Q: The target is a DUF2150 family protein from Methanospirillum.

Target sequence: MTKKHDLSFLSTITDDQASRVLTHLLNENPELISKAASIAKTLLSDVDEEEICKDVCDALSELDVHDLWEQSGRTRYGYVEPCEHSYEMMEEKIEPFLDEMERYLDRKMVDDAHAYCRGIIRGICVYMSEEAGEFADWAVDNDDGLTYDVIERWKLKNKKPEIIADLEAWRNECLKI

Starting minibinder sequence: SREYLEYILRYLIDMRDALRAGNPLSDKQIKVVRKALAKLADDDDMTAEQRDAYDFLAEYIRRLQ

Folding the sequences together gives this model.
Amino acid sequence: MTKKHDLSFLSTITDDQASRVLTHLLNENPELISKAASIAKTLLSDVDEEEICKDVCDALSELDVHDLWEQSGRTRYGYVEPCEHSYEMMEEKIEPFLDEMERYLDRKMVDDAHAYCRGIIRGICVYMSEEAGEFADWAVDNDDGLTYDVIERWKLKNKKPEIIADLEAWRNECLKI
Amino acid sequence: SREYLEYILRYLIDMRDALRAGNPLSDKQIKVVRKALAKLADDDDMTAEQRDAYDFLAEYIRRLQ
């Protein structure tokens, strides 16, 4: 029974190679395309808001106040204000999460995108409250601005008023952490 | 840590210099300076330039209120 599905060779290939194998398989067997899409949708579904929150916190926790100071202040190109630079550093860490949220919206997986968005908002606020350490001293009000921008980015893709109301209420709750 | 306080003190020097050059501080910069002054309130280990920046900004912040 357990030997019917020997995947040992396939476990040795890279993600890029696996993607090319999938493309070839579906080209040769177009009747499988619907099932492959269903499997992909299942694998991407059931977004865990708390997991996204943790992942956002972890990404932001990579920020180092020493990098902030080395990249700001007086530079050969003029003065780089440390508070403004801290915001840019946080934006860069958050951007991949916003891209993925938008991909969920493009896939029409609106409830999963909603959970993802709530996770991003909470992750930003938890980071500022609990994990930012010395970086937070330069990031005054960055949670306010970044979470506002997250919701504005949602609104570009989805106009459901009940979701927007939830996201705004959630943001207000998270900013109190 | 002393290393972190030195970064804060460098920022205070920069903000003093900006004000002396006629460049006003933004609301965000003022919030950062208030927090910085609070963290440094008991620091006995400043250079003369750092102390001058601290005292200058403490007076500036006091006058805003």

A: Every structure and every effect on binding described here comes from computation, not experiment.

Q: What is the expected binding outcome of the binder mutant Q29R/K39V?

A: Likely much impaired relative to the starting design, which remains the parent. Both replacements lie in helix 2. Arg29 turns a hydrogen bond to target Glu81 into a salt bridge, but Val39 cannot keep the lysine's salt bridge to target Asp137. Binder Arg10 also ends up near target Arg74, a like charge. Either electrostatic cost could contribute.

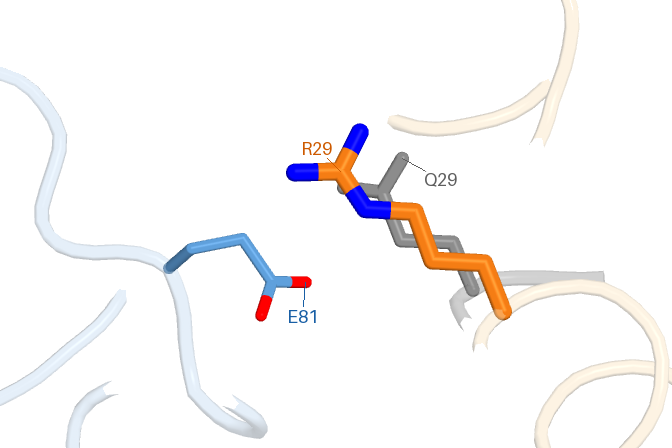
Q29R beside target Glu81, with the old side chain gray, the new one orange and target residues blue. Dashes in these pictures mark polar contacts in a single prediction; a bond that most other predictions lack is treated as absent in the text.

Q: Is I8E/Q29E predicted to be affinity-enhancing, affinity-reducing or neutral?

A: Neutral in the prediction, so the parent stays. In helix 1, Glu8 rests against target Trp138, which the isoleucine only grazed, but approaches the target's Asp137. Glu29 still lies against target Glu81, without the hydrogen bond. The added packing may offset these two pairings of like charges.

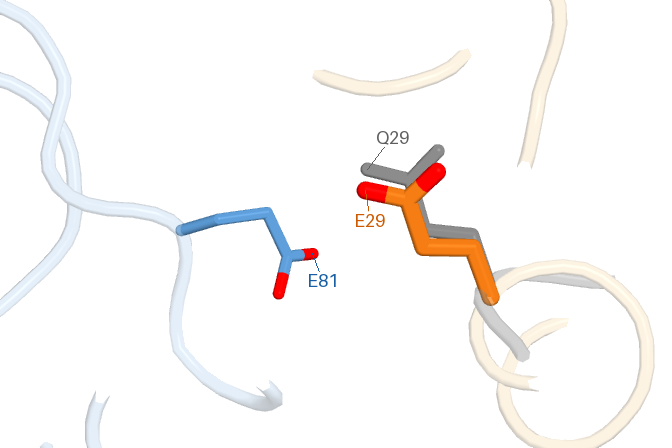
Q29E with target Glu81.

Q: For predicted binding, is K35H an upgrade or a downgrade?

A: Neither; a sideways move, and it is not kept. Lys35 in helix 2 only brushes target Ala136 and Asp137, so there is probably little to lose when histidine makes no lasting contact. Binder Val32 also slips off target Val140 without evident cost.

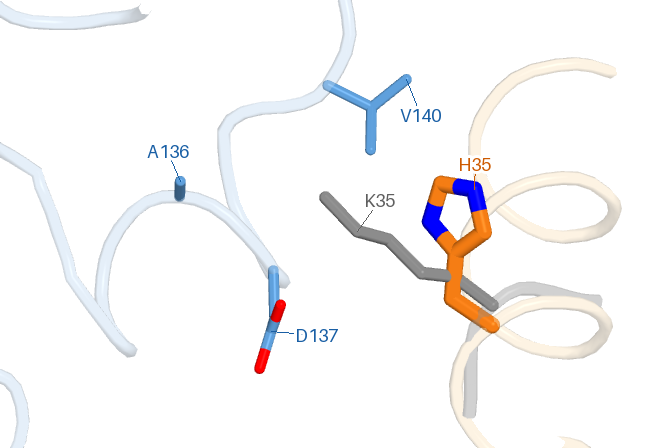
K35H with target Ala136, Asp137 and Val140.

Q: Is D14M/K28H predicted to improve on the parent?

A: No, a step backward. Met14 in helix 1 packs against the target's Trp69, Tyr79 and Pro82, but gives up the aspartate's salt bridge to target Arg74, and binder Asp17 loses its bridge to that arginine too. In helix 2, His28 drops the lysine's hydrogen bond to target Asn142. Extra packing apparently fails to repay the lost polar contacts.

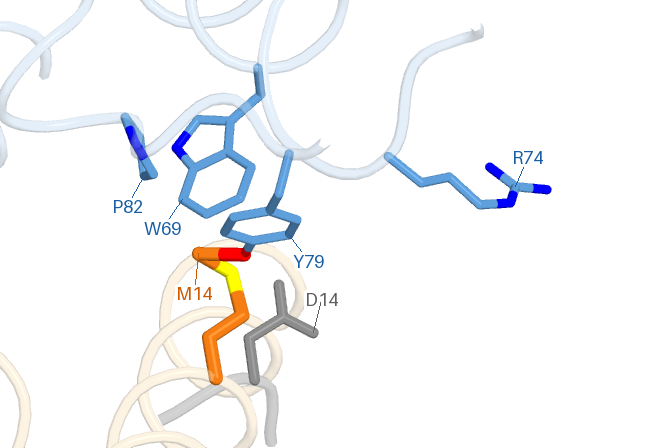
D14M with target Trp69, Arg74, Tyr79 and Pro82.

Q: How is Y11M expected to bind relative to the parent?

A: Likely worse. Tyr11 in helix 1 hydrogen-bonds to target Glu81 and lies against target Pro82 and Trp138. Methionine keeps that packing and reaches target Gly73, but has no hydroxyl for the hydrogen bond. That loss, or the greater flexibility of its side chain, may be the cost.

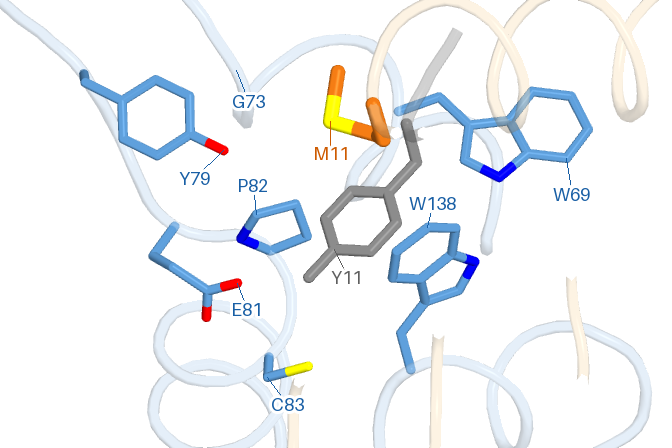
Y11M with target Gly73, Glu81, Pro82 and Trp138.

Q: How would you classify the predicted effect of Y11I on affinity?

A: Neutral, and the parent keeps Tyr11. Isoleucine also packs against target Pro82 and Trp138 without bonding to Glu81, so losing that bond cannot alone explain the methionine result. A stiffer, branched side chain may fit better. Elsewhere, binder Glu3 and Lys28 gain packing while Tyr4 and Val32 lose some.

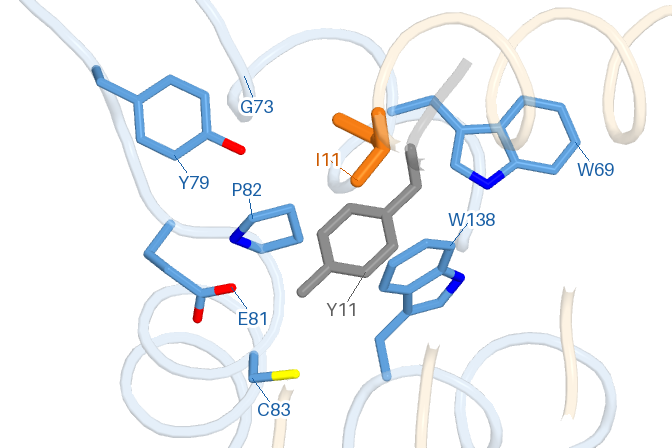
Y11I with target Glu81, Pro82 and Trp138.

Q: Is M15F/Q29R/K31N/V32M a predicted upgrade or downgrade?

A: A large downgrade, with no reliable binding pose to inspect. In the parent, Met15 of helix 1 touches target Tyr79. In helix 2, Gln29 bonds to target Glu81, Lys31 pairs with target Asp141, and Val32 nestles against the target's Cys83, Trp138 and Val140. Crowding and a lost salt bridge are plausible causes, but no single replacement can be blamed.

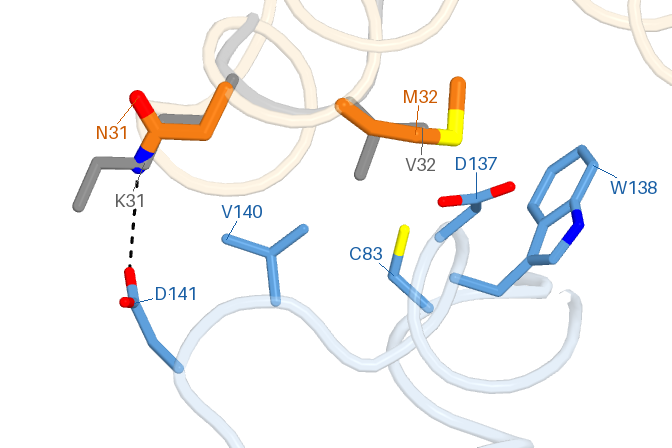
V32M and K31N with target Cys83, Trp138, Val140 and Asp141.

Q: Does the prediction put Y7T/R10F/Y11V/V32D ahead of the parent?

A: No, far behind, and the model cannot place this mutant with confidence. In helix 1, the replacements remove the rings that Tyr7 sets against target Trp69 and Tyr11 against target Pro82 and Trp138, and alter Arg10, which only skims Trp69. Asp32 would put a charge into a largely nonpolar patch. Any of these could contribute.

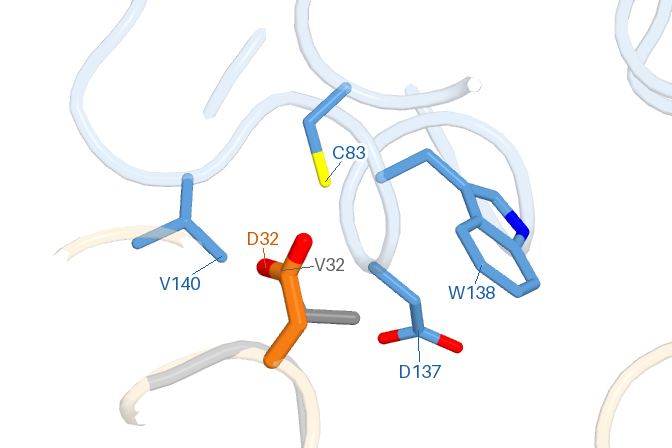
V32D laid onto the parent's pose, with target Cys83, Asp137, Trp138 and Val140.

Q: What binding outcome is expected for M15K/K28S?

A: Likely improved, and this mutant becomes the parent. Where Met15 simply packed against target Tyr79, lysine hydrogen-bonds to it and forms a salt bridge with target Glu81. Ser28 loses the bond to target Asn142 and makes only glancing contact nearby. A positive charge beside Glu81 is an appealing explanation, though neither replacement appears alone.

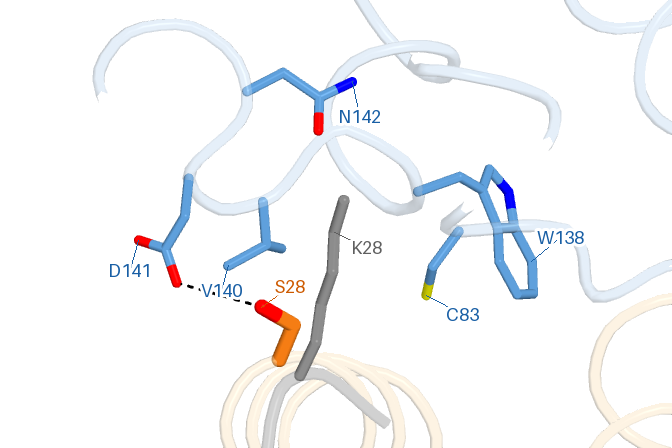
K28S with target Val140, Asp141 and Asn142.

Q: Should Y7F enhance affinity, reduce it or leave it unchanged?

A: It is predicted to be neutral and is not adopted. In this parent, Tyr7 packs against target Trp69 and Trp138 and hydrogen-bonds to target Ser72. Phenylalanine keeps both tryptophan contacts and adds target Pro82, suggesting that the hydroxyl is dispensable.

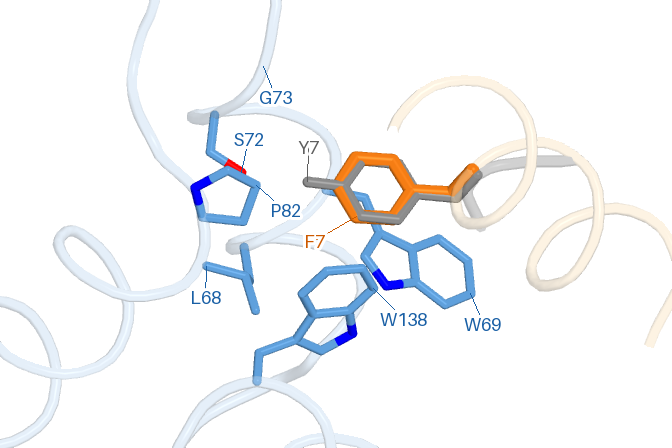
Y7F with target Trp69, Ser72, Pro82 and Trp138.

Q: Is E3Y/Y7A/D17E/Q29E modelled as an upgrade or a downgrade?

A: Neither, so the parent stands. In helix 1, Tyr3 loses the glutamate's contact with target Trp69, Ala7 touches only Trp69, and Glu17 lacks the aspartate's bridge to target Arg74. Glu29 again faces the like-charged target Glu81. The binder shifts, however, and its Tyr4 leaves target Asp137 to pack against target Val65 and His66 and hydrogen-bond to Trp138, which may compensate.

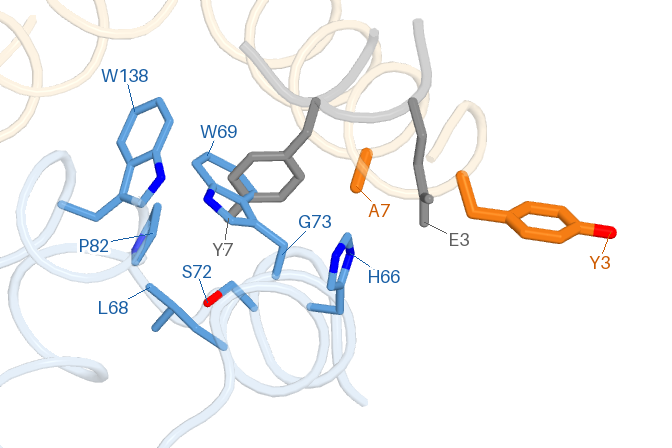
Y7A and E3Y with target His66, Trp69, Ser72 and Trp138.

Q: Is Y7D a predicted improvement on the parent?

A: Yes, an improvement, and it is carried forward. Asp7 keeps only the contact with target Trp69, losing those with Ser72 and Trp138, so its own contacts do not explain the gain. The pose shifts, with binder Tyr4 again trading target Asp137 for Val65, His66 and a hydrogen bond to Trp138. A small residue at position 7 may permit this alternative seating.

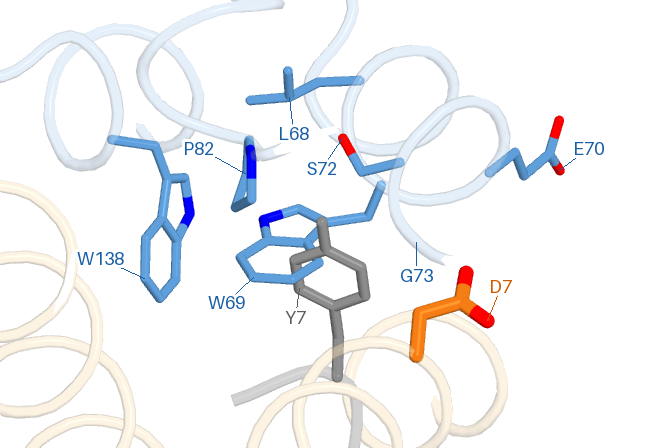
Y7D with target Trp69, Ser72 and Trp138.

Q: What is the expected outcome of D7F/I8A/V32I/Y60F against that parent?

A: Likely improved, making it the new parent. Phe7 spreads across the target's Trp69, Ser72, Pro82 and Trp138, while the smaller Ala8 lets go of Trp69 but still meets Trp138. Ile32 keeps target Cys83 and Trp138 and exchanges Trp69 for Val140. Position 60, in helix 3, has no steady contact with the target before or after. The pose shifts, returning binder Tyr4 to target Asp137. Phe7 was earlier no better than tyrosine, so the gain may depend on the combination.

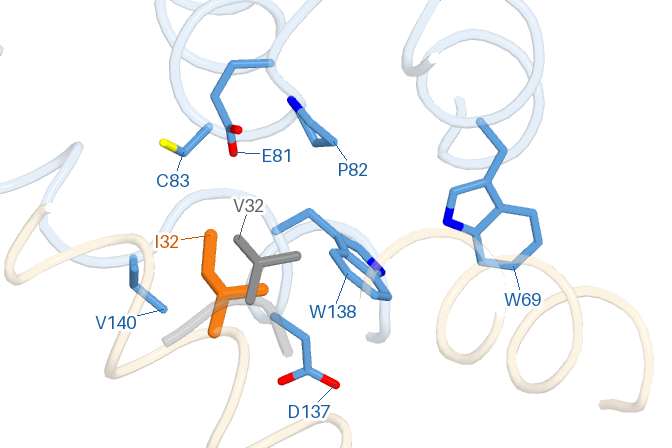
V32I with target Trp69, Cys83, Trp138 and Val140.

Q: Which affinity class is predicted for S28A?

A: Neutral, and Ser28 stays. In the current parent, this serine hydrogen-bonds to target Asp141, whereas alanine just brushes target Cys83 and Val140. That bond seems to add little.

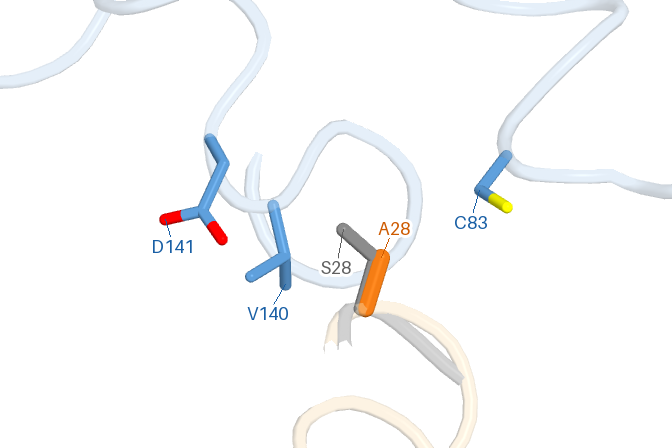
S28A with target Cys83, Val140 and Asp141.

Q: For computed binding, is Y11F/D14F/D17N/K31R an upgrade or a downgrade?

A: A large downgrade. Phe11 still packs against target Pro82 and Trp138 but loses Glu81. Phe14 lies against target Arg74 and Tyr79 with no salt bridge, and Asn17 loses the other bridge to Arg74. Arg31 preserves the pairing with target Asp141. Binder Arg10 and Lys15 also lose hydrogen bonds, to the target's Ser72 backbone and Tyr79 respectively. As with D14M/K28H, leaving Arg74 without acidic partners is a plausible cause, though not an isolated one.

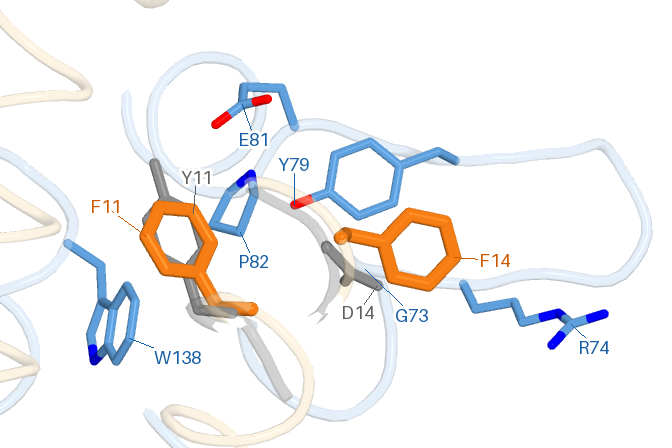
Y11F and D14F with target Arg74, Tyr79, Glu81, Pro82 and Trp138.

Q: Is F7M expected to improve on the parent?

A: No, a step backward. Methionine keeps target Trp69 and Trp138 and reaches Leu68, but loses Ser72 and Pro82. Binder Asp14 gains a hydrogen bond to target Tyr79, and Lys39 a bridge to target Asp137, apparently without making up the difference. In this pose, a flat ring seems to fill the space better than a flexible chain.

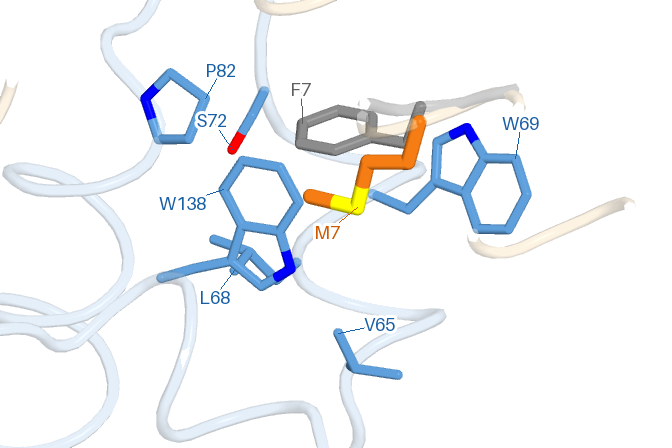
F7M with target Leu68, Trp69, Ser72, Pro82 and Trp138.

Q: Which design comes out best overall?

A: The one carrying Y7F/I8A/M15K/K28S/V32I/Y60F relative to the start. It is predicted to bind far better than the starting design, with a confidently modelled interface.

Final sequence: SREYLEFALRYLIDKRDALRAGNPLSDSQIKIVRKALAKLADDDDMTAEQRDAYDFLAEFIRRLQ

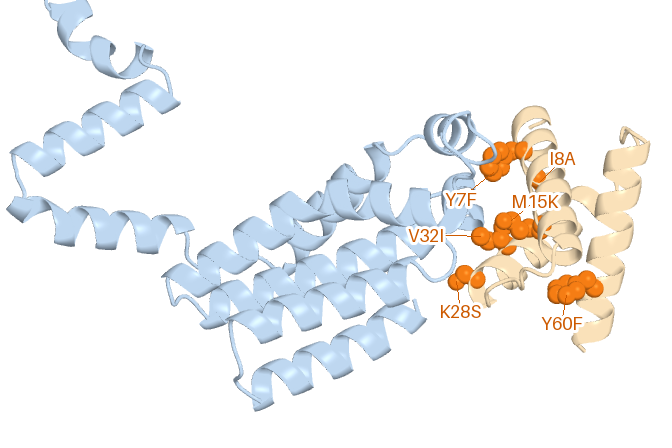
The whole final complex, with the target pale blue, the binder pale orange and side chains that differ from the start as orange spheres.

Q: What does this target want from a binder?

A: The predictions favor a nonpolar center with matched charges around it. Binder Tyr4, Phe7, Ala8, Tyr11 and Ile32 together cover the target's Trp69, Pro82, Cys83, Trp138 and Val140. Position 7 suits an aromatic ring in the final pose, although aspartate does well in a shifted one. Position 11 takes tyrosine or isoleucine, and position 32 a branched hydrophobic residue.

Around that center, the favored design sets aspartates at 14 and 17 against target Arg74, lysine at 15 against Glu81, and lysines at 31 and 35 against Asp141 and Asp137. Position 28 accepts serine or alanine, and position 29 glutamine or, in the combinations tried, glutamate.

The predictions argue against methionine at 7 or 11. With less certainty, because they appear only alongside other replacements, they also disfavor a hydrophobic residue at 14, arginine at 29, and aspartate or methionine at 32.